Biochemist: This site on bacterial tRNA-specific adenosine deaminase mixes greasy side chains and exposed loop backbone with charged arginines. How does a nanobody cover the greasy parts while satisfying the polar ones?

The target sequence is MLERALRLARHCARAGEVPVGAVVYRGDSIVAEAANARERDSDPTAHAEVVALRDAGRRAGSWRLDECRMAVTLEPCPMCAGALVNARLGRLVFAAHDPKAGACGSLYEIPIDPRLNHRLPVVGGVLALRAAAQLRGFFRSRRRNAGSEDQTAVRDHGPRSPARA

The starting nanobody is EVQLVESGGGLVQPGGSLTLSCAASGFTVSNYAMAWYRQAPGKKRELVAFISIRGYTNYMDSVKGRFTISRDNAKNSVYLQMNSLRAEDTAVYYCAAEHGGPYDYSWGQGTLVTVSS

Modelled complex:
Amino acid sequence: MLERALRLARHCARAGEVPVGAVVYRGDSIVAEAANARERDSDPTAHAEVVALRDAGRRAGSWRLDECRMAVTLEPCPMCAGALVNARLGRLVFAAHDPKAGACGSLYEIPIDPRLNHRLPVVGGVLALRAAAQLRGFFRSRRRNAGSEDQTAVRDHGPRSPARA
Amino acid sequence: EVQLVESGGGLVQPGGSLTLSCAASGFTVSNYAMAWYRQAPGKKRELVAFISIRGYTNYMDSVKGRFTISRDNAKNSVYLQMNSLRAEDTAVYYCAAEHGGPYDYSWGQGTLVTVSS
């Protein structure tokens, strides 16, 4: 499923979105899939994970997705990680870590936090270099295009400066 | 100049142990996410272990419970403790840091680990 999420991510990059793809599946069957859609929908919450979860709930006829898994190309942020918990998702697999915004092993460990009312297993780093290459290519092309319009995209261009040492 | 230098690789029998070291210069390891990758002959380079700035760790499934990533801020170094080694762990192991632009990694030269009878 992660290979399919990578193809979704590549497609949305061509449309100017940050290249993130997500697939919600049960066994071998895809329940829903989505790519990042913030620019397309003018919606600050339209991350691939949230769009895919909403579609999966609608198609399954239930807000509970405990028999489902998600494959996503980038470590979910705090919003998306919380959405996975709310959906009672059964398992998360992700490709690239997000050191600046990731909530599934970088900044936080929301999906396995014992204080919450649901926990799910998380596996990260699967095909990480492939996902990283897509993201790197996207951000480099935006810099070459004098992308002053990209300076405000937190997920896309959040502070990446290394330590000030 | 950012540099990562791996060491500690070698030949070991199945079931054995090794400790890999990654000495960093030109930056402070505690300020970045650090990782170990490996590349076996004829295979793509893959993530083995990850440690976040906050100290959270993550491992590929096949090494969970056998490998441990850690860092030593005083020595500006990252380690990979490898226990219960198997033939499929044979690879060149690389230290990595996300030090460049978005999702740009700095890499070491690699250290060879061979697990063989």

Structural biologist: The structures and binding effects here are all model predictions, not experimental findings. Numbering is sequential along each chain, with no antibody scheme.

Biochemist: The first step makes the binder replacements Arg54→Ser, Tyr56→Ser and Glu98→Trp. What happens?

Structural biologist: Arg54 hydrogen-bonds to the target's Leu107 backbone, Tyr56 covers its Gly105, Leu107, Tyr108 and Glu109, and Glu98 meets its Pro99. The modelled interface deteriorates sharply, leaving no reliable placement. Serines may be too short to reach that loop.

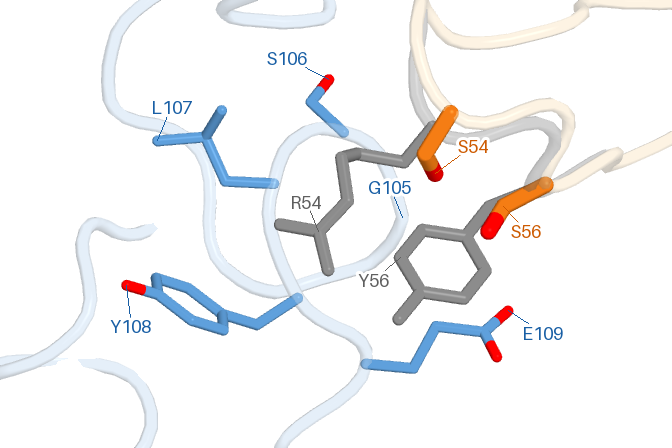
Tyr56→Ser and Arg54→Ser overlaid on the earlier pose near target Gly105 to Glu109, with old side chains gray, new ones orange and target residues blue. Dashes in these pictures mark polar contacts in a single prediction; the text follows the consensus of the predictions, so the two can differ.

Biochemist: From the start again, what about His99→Phe and Asp104→Gly?

Structural biologist: His99 has no steady contact, while Asp104 forms salt bridges with target Arg136 and Arg140. Binding is far less likely, by the model. The pose becomes uncertain, perhaps because glycine removes the charge and loosens CDR3.

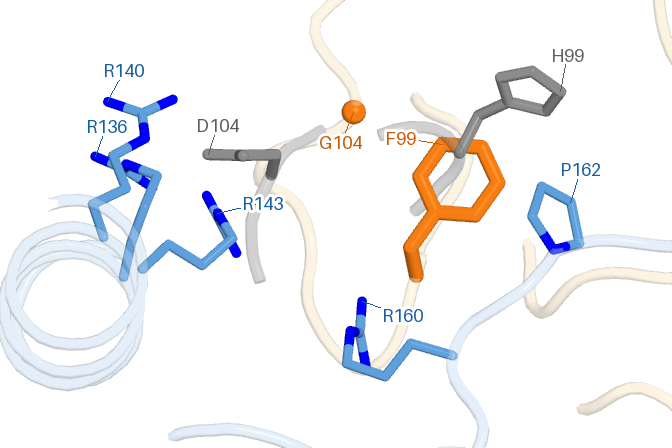
His99→Phe and Asp104→Gly on the earlier pose, near target Arg136 and Arg140.

Biochemist: And Asn31→Met, Phe50→Thr and Tyr103→Glu?

Structural biologist: Asn31 lacks a steady partner, and Phe50 touches target His97. Tyr103 lies against target Leu74, Ala132 and Leu135, with a backbone hydrogen bond to Arg136. The modelled interface deteriorates greatly and loses definition. A carboxylate probably suits that greasy patch poorly, though no replacement is isolated.

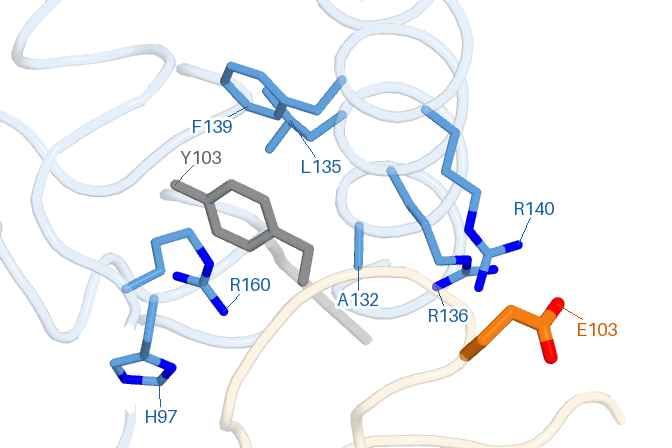
Tyr103→Glu on the earlier pose, near target Ala132, Leu135 and Arg136.

Biochemist: What do Asn58→Ile and Gly101→Arg do?

Structural biologist: Asn58 hydrogen-bonds to the target's Gly124 backbone, and Gly101 grazes its Arg160. The model finds binding much less likely and cannot settle on a position. Isoleucine's side chain cannot make that bond, which may contribute.

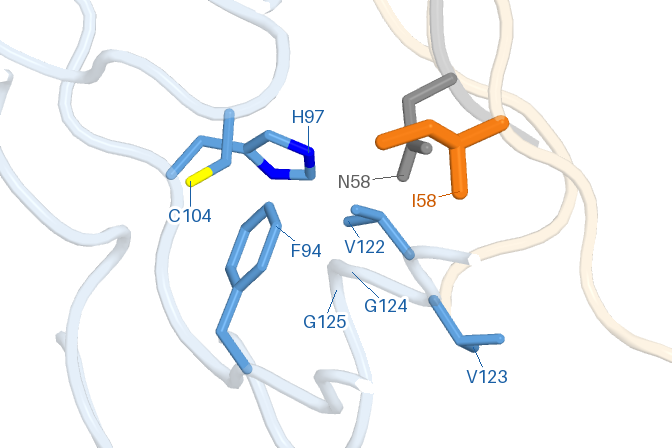
Asn58→Ile near target Val123, Gly124 and Gly125.

Biochemist: How about Tyr32→Pro, Tyr56→Thr and Glu98→Asn?

Structural biologist: Tyr32 makes no lasting contact, Tyr56 covers the target loop around Tyr108, and Glu98 touches target Pro99. The modelled interface deteriorates severely, with no dependable pose. Threonine offers less surface than a ring, and proline may distort CDR1.

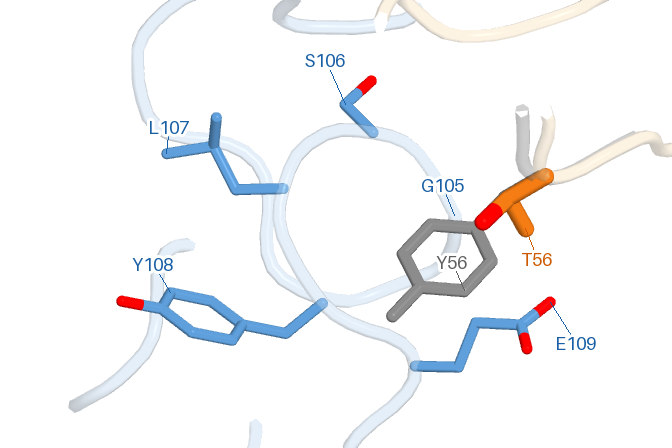
Tyr56→Thr on the earlier pose, beside target Gly105 to Glu109.

Biochemist: And Asn58→Ser with Glu98→Asp?

Structural biologist: The originals reach target Gly124 and Pro99, respectively. By the model, this variant is far less likely to bind. Its contacts are unresolved, but both shorter side chains could fall short of their partners.

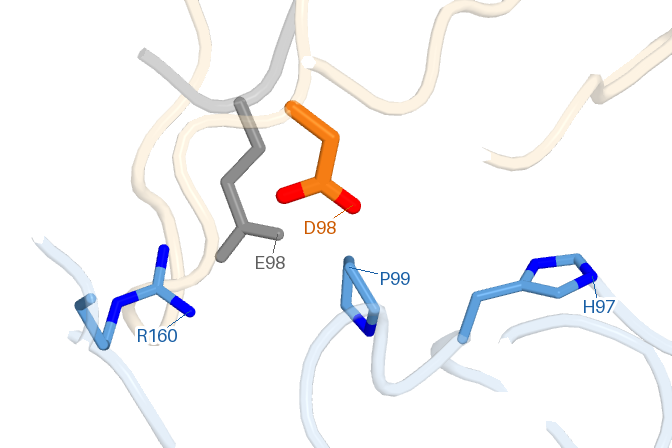
Glu98→Asp on the earlier pose, near target His97 and Pro99.

Biochemist: What follows from Ala33→Met and Tyr105→Ile?

Structural biologist: Ala33 sits against target Pro99, and Tyr105 against target Leu129 and Ala132. The modelled interface deteriorates badly, and no clear arrangement emerges. Methionine may crowd the proline, or isoleucine may cover the helix poorly.

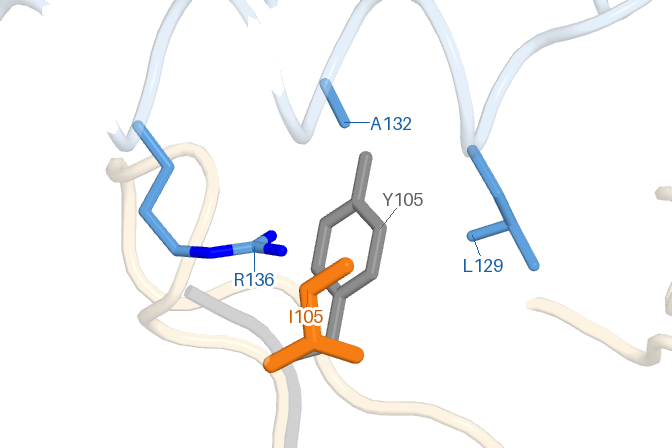
Tyr105→Ile on the earlier pose, beside target Leu129 and Ala132.

Biochemist: And Phe50→Leu, Asn58→Thr and Glu98→Asp?

Structural biologist: The old residues meet target His97, Gly124 and Pro99, in that order. Predicted binding becomes much less likely, with placement uncertain. Similar chemistry apparently cannot stand in for the original shapes.

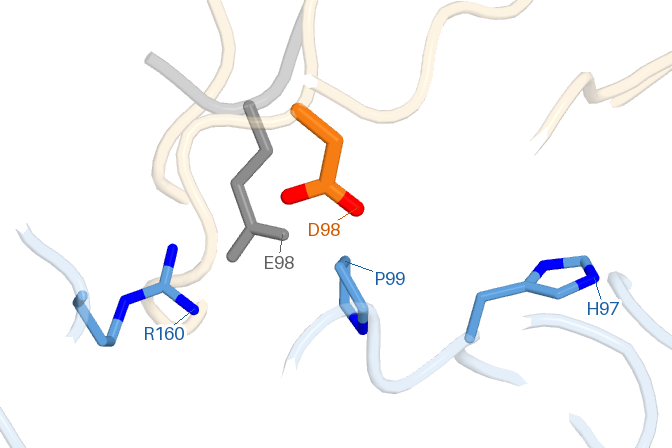
Glu98→Asp on the earlier pose, with target His97, Pro99 and Arg160.

Biochemist: What about Met34→Leu with Asp104→Gly?

Structural biologist: Met34 has no stable target contact, while Asp104 pairs with target Arg136 and Arg140. The modelled interface again deteriorates steeply, without a trustworthy pose. The recurring glycine replacement is suspect, although it has not appeared alone.

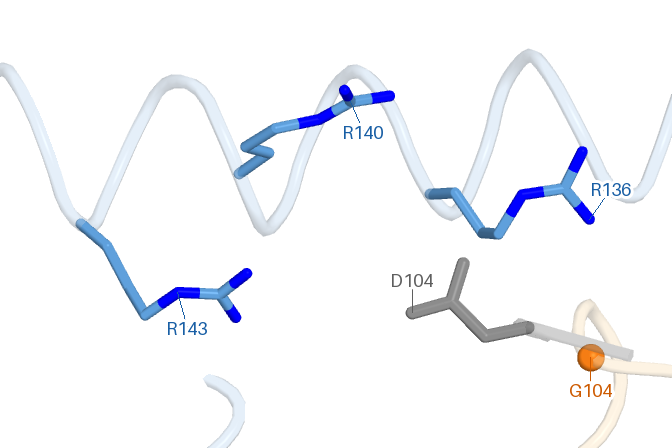
Asp104→Gly near target Arg136, Arg140 and Arg143.

Biochemist: And Glu98→Trp with Gly101→Trp?

Structural biologist: Glu98 rests on target Pro99, and Gly101 brushes target Arg160. The pair makes binding far less likely, by the model. No convincing pose remains, possibly because tryptophan is too bulky at one or both positions.

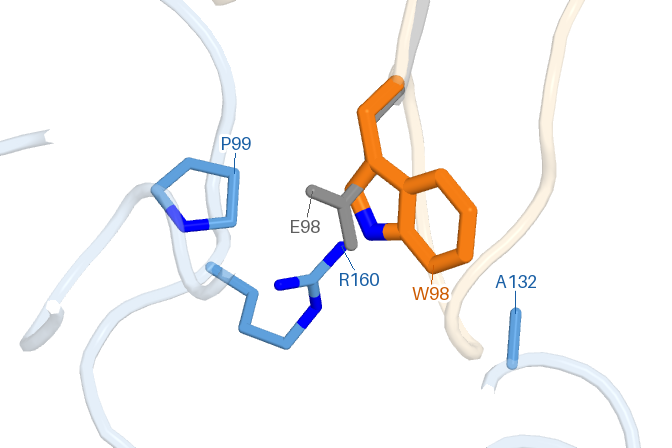
Glu98→Trp on the earlier pose, near target Pro99, Ala132 and Arg160.

Biochemist: And Tyr56→Phe with Glu98→Phe?

Structural biologist: Tyr56 covers the target loop around Tyr108, and Glu98 meets target Pro99. The modelled interface improves greatly, making this the best design so far. Both phenylalanines keep those partners, but the pose shifts. Binder Pro102 leaves target Arg160 for Leu74 and Leu135, and binder Leu47 gains target His97. Binder Tyr103 loses target Leu74, and binder Asp104 stops leaning on target Arg136. A ring plausibly suits the nonpolar proline better than a carboxylate does, though the replacements come together.

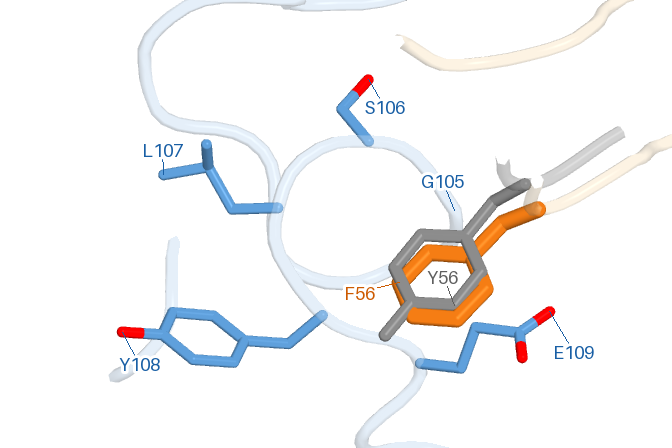
Tyr56→Phe beside target Gly105 to Glu109.

Biochemist: With both carried forward, what do Pro102→Thr and Tyr105→Glu do?

Structural biologist: Pro102 contacts target Leu74, Leu135 and Val154, while Tyr105 contacts target Leu129 and Ala132. The modelled interface deteriorates sharply and becomes ill defined. These hydrophobic surfaces probably repay little of the cost of burying polar groups.

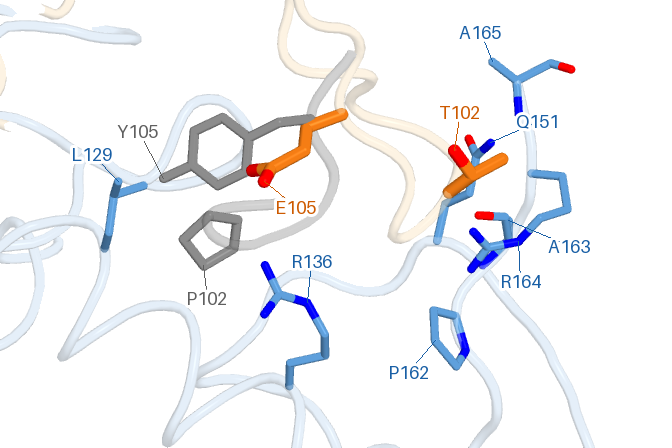
Pro102→Thr and Tyr105→Glu on the earlier pose, near target Leu129 and Arg136.

Biochemist: How about Tyr32→Arg, Phe98→Arg and Pro102→Ala?

Structural biologist: Tyr32 skims the target's Ala165, Phe98 covers its Pro99, and Pro102 meets its Leu74, Leu135 and Val154. Binding is much less likely, by the model, with no settled pose. Lost nonpolar contact at binder position 98 or 102 could explain it.

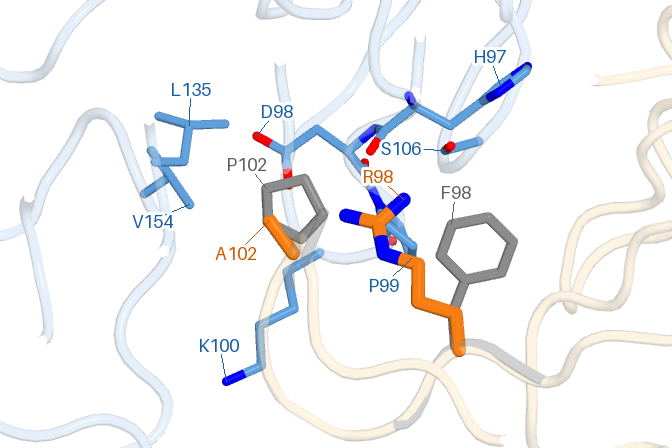
Pro102→Ala and Phe98→Arg on the earlier pose, near target Pro99, Leu135 and Val154.

Biochemist: And Pro102→Asn with Tyr103→Leu?

Structural biologist: Pro102 has those same partners, and Tyr103 spans target Ala132, Leu135, Arg136 and Phe139. The modelled interface deteriorates greatly. Asn102 only grazes target Asp98, Arg136 and Phe139. Leu103 keeps the backbone hydrogen bond but nestles against just target Ala132 and Leu135, while binder Leu47 loses target His97. Thinner hydrophobic coverage is the likely cause.

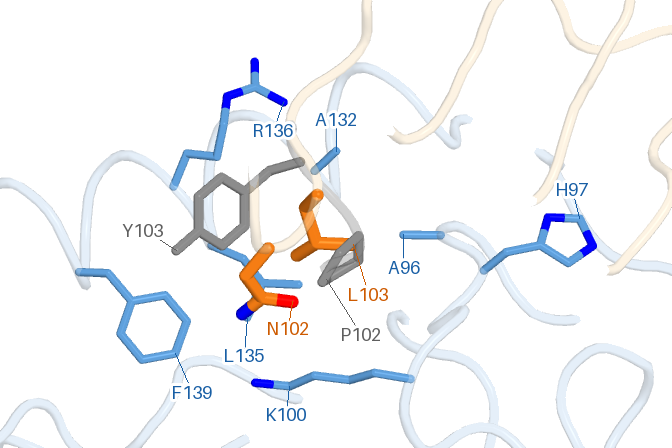
Tyr103→Leu and Pro102→Asn near target Ala132, Leu135, Arg136 and Phe139.

Biochemist: What about Tyr32→Arg, Phe56→Tyr and Phe98→Tyr?

Structural biologist: Tyr32 brushes the target's Ala165, Phe56 covers its loop around Tyr108, and Phe98 its Pro99. This variant is more likely to bind, by the model, and becomes the best design so far. Both new tyrosines keep those partners, and Arg32 has no steady contact. Binder Leu47 and Pro102 lose target His97 and Val154, respectively. The contacts do not explain the gain.

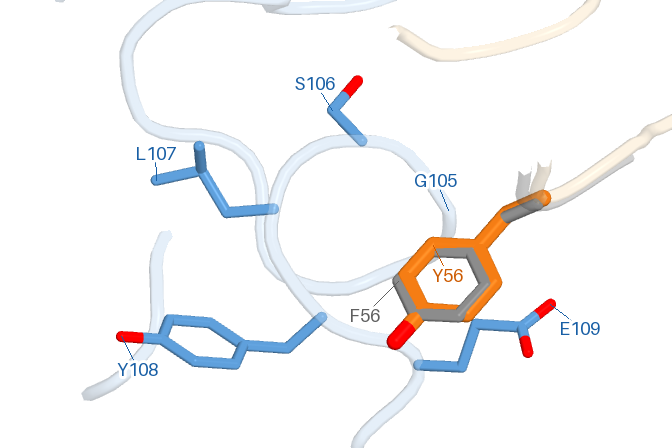
Phe56→Tyr beside target Gly105 to Glu109.

Biochemist: From that design, what do Ala33→Tyr, Met34→Leu and Tyr98→Phe do?

Structural biologist: Ala33 and Tyr98 share target Pro99, while Met34 has no regular partner. The modelled interface deteriorates severely, leaving the placement in doubt. Since Phe98 is tolerated earlier, I suspect crowding by Tyr33.

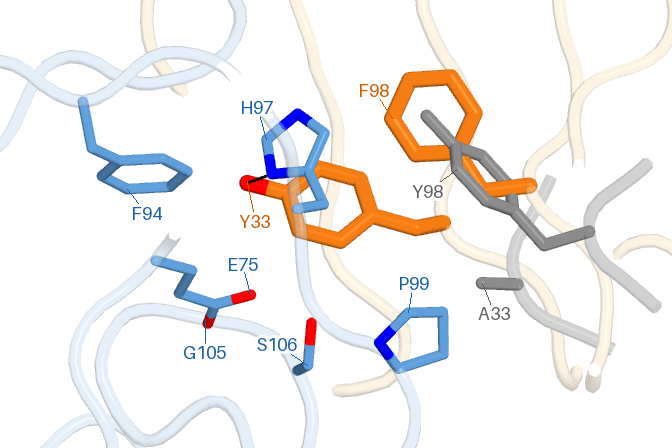
Ala33→Tyr and Tyr98→Phe near target His97, Pro99 and Ser106.

Biochemist: And Asn58→Tyr with Tyr98→Phe?

Structural biologist: Asn58 bonds to the target's Gly124 backbone, and Tyr98 lies on its Pro99. The model makes binding far less likely and offers no firm pose. A bulky ring at binder position 58 probably disrupts that hydrogen bond.

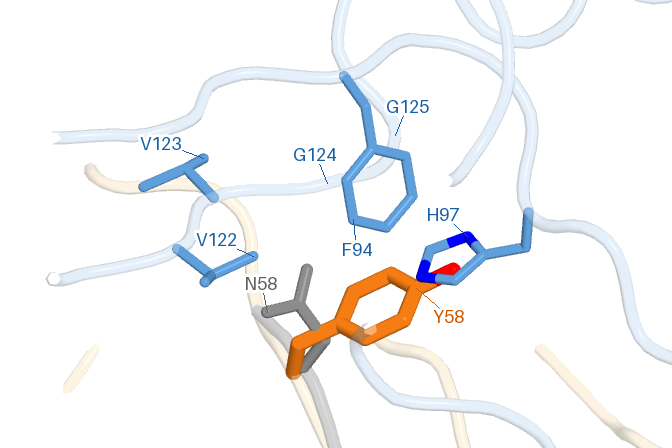
Asn58→Tyr on the earlier pose, near target Val123, Gly124 and Gly125.

Biochemist: Which design is best overall?

Structural biologist: The one with the net replacements Tyr32→Arg and Glu98→Tyr. It has a confidently predicted interface and, by the model, is far more likely to bind than the start.

Its sequence is EVQLVESGGGLVQPGGSLTLSCAASGFTVSNRAMAWYRQAPGKKRELVAFISIRGYTNYMDSVKGRFTISRDNAKNSVYLQMNSLRAEDTAVYYCAAYHGGPYDYSWGQGTLVTVSS

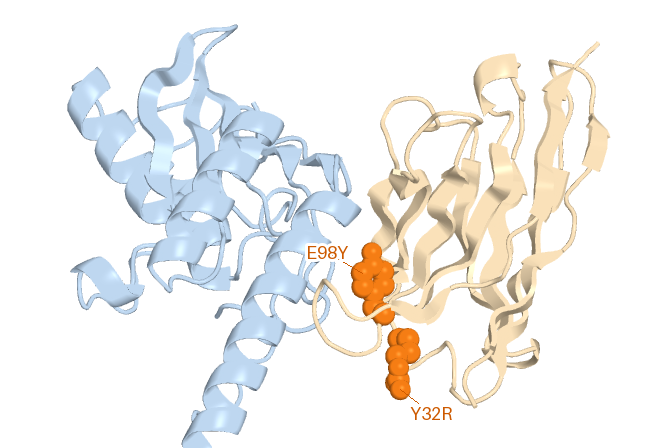
The final complex, with the target pale blue, the binder pale orange and side chains differing from the start as orange spheres.

Biochemist: So what does this target want from a binder?

Structural biologist: The predictions favor tyrosine or phenylalanine at binder position 98, with a small Ala33, against target Pro99, and either ring at binder position 56 over the loop around target Tyr108. They favor binder Pro102, Tyr103 and Tyr105 along the target's hydrophobic helix face, where framework Tyr37, Arg45 and Trp107 also meet target Leu129. Binder Phe50 stays against target His97. For polar contacts, binder Ser52 and Asn58 bond to target backbone, and binder Asp61 pairs with target Arg91.

On the binder, they disfavor small residues at 56, bulk at 33 or 101, polar or charged replacements facing the helix, losing Asn58, and glycine at 104, although Asp104's salt bridges are not among the final contacts. Every step combines replacements, so each preference remains an inference.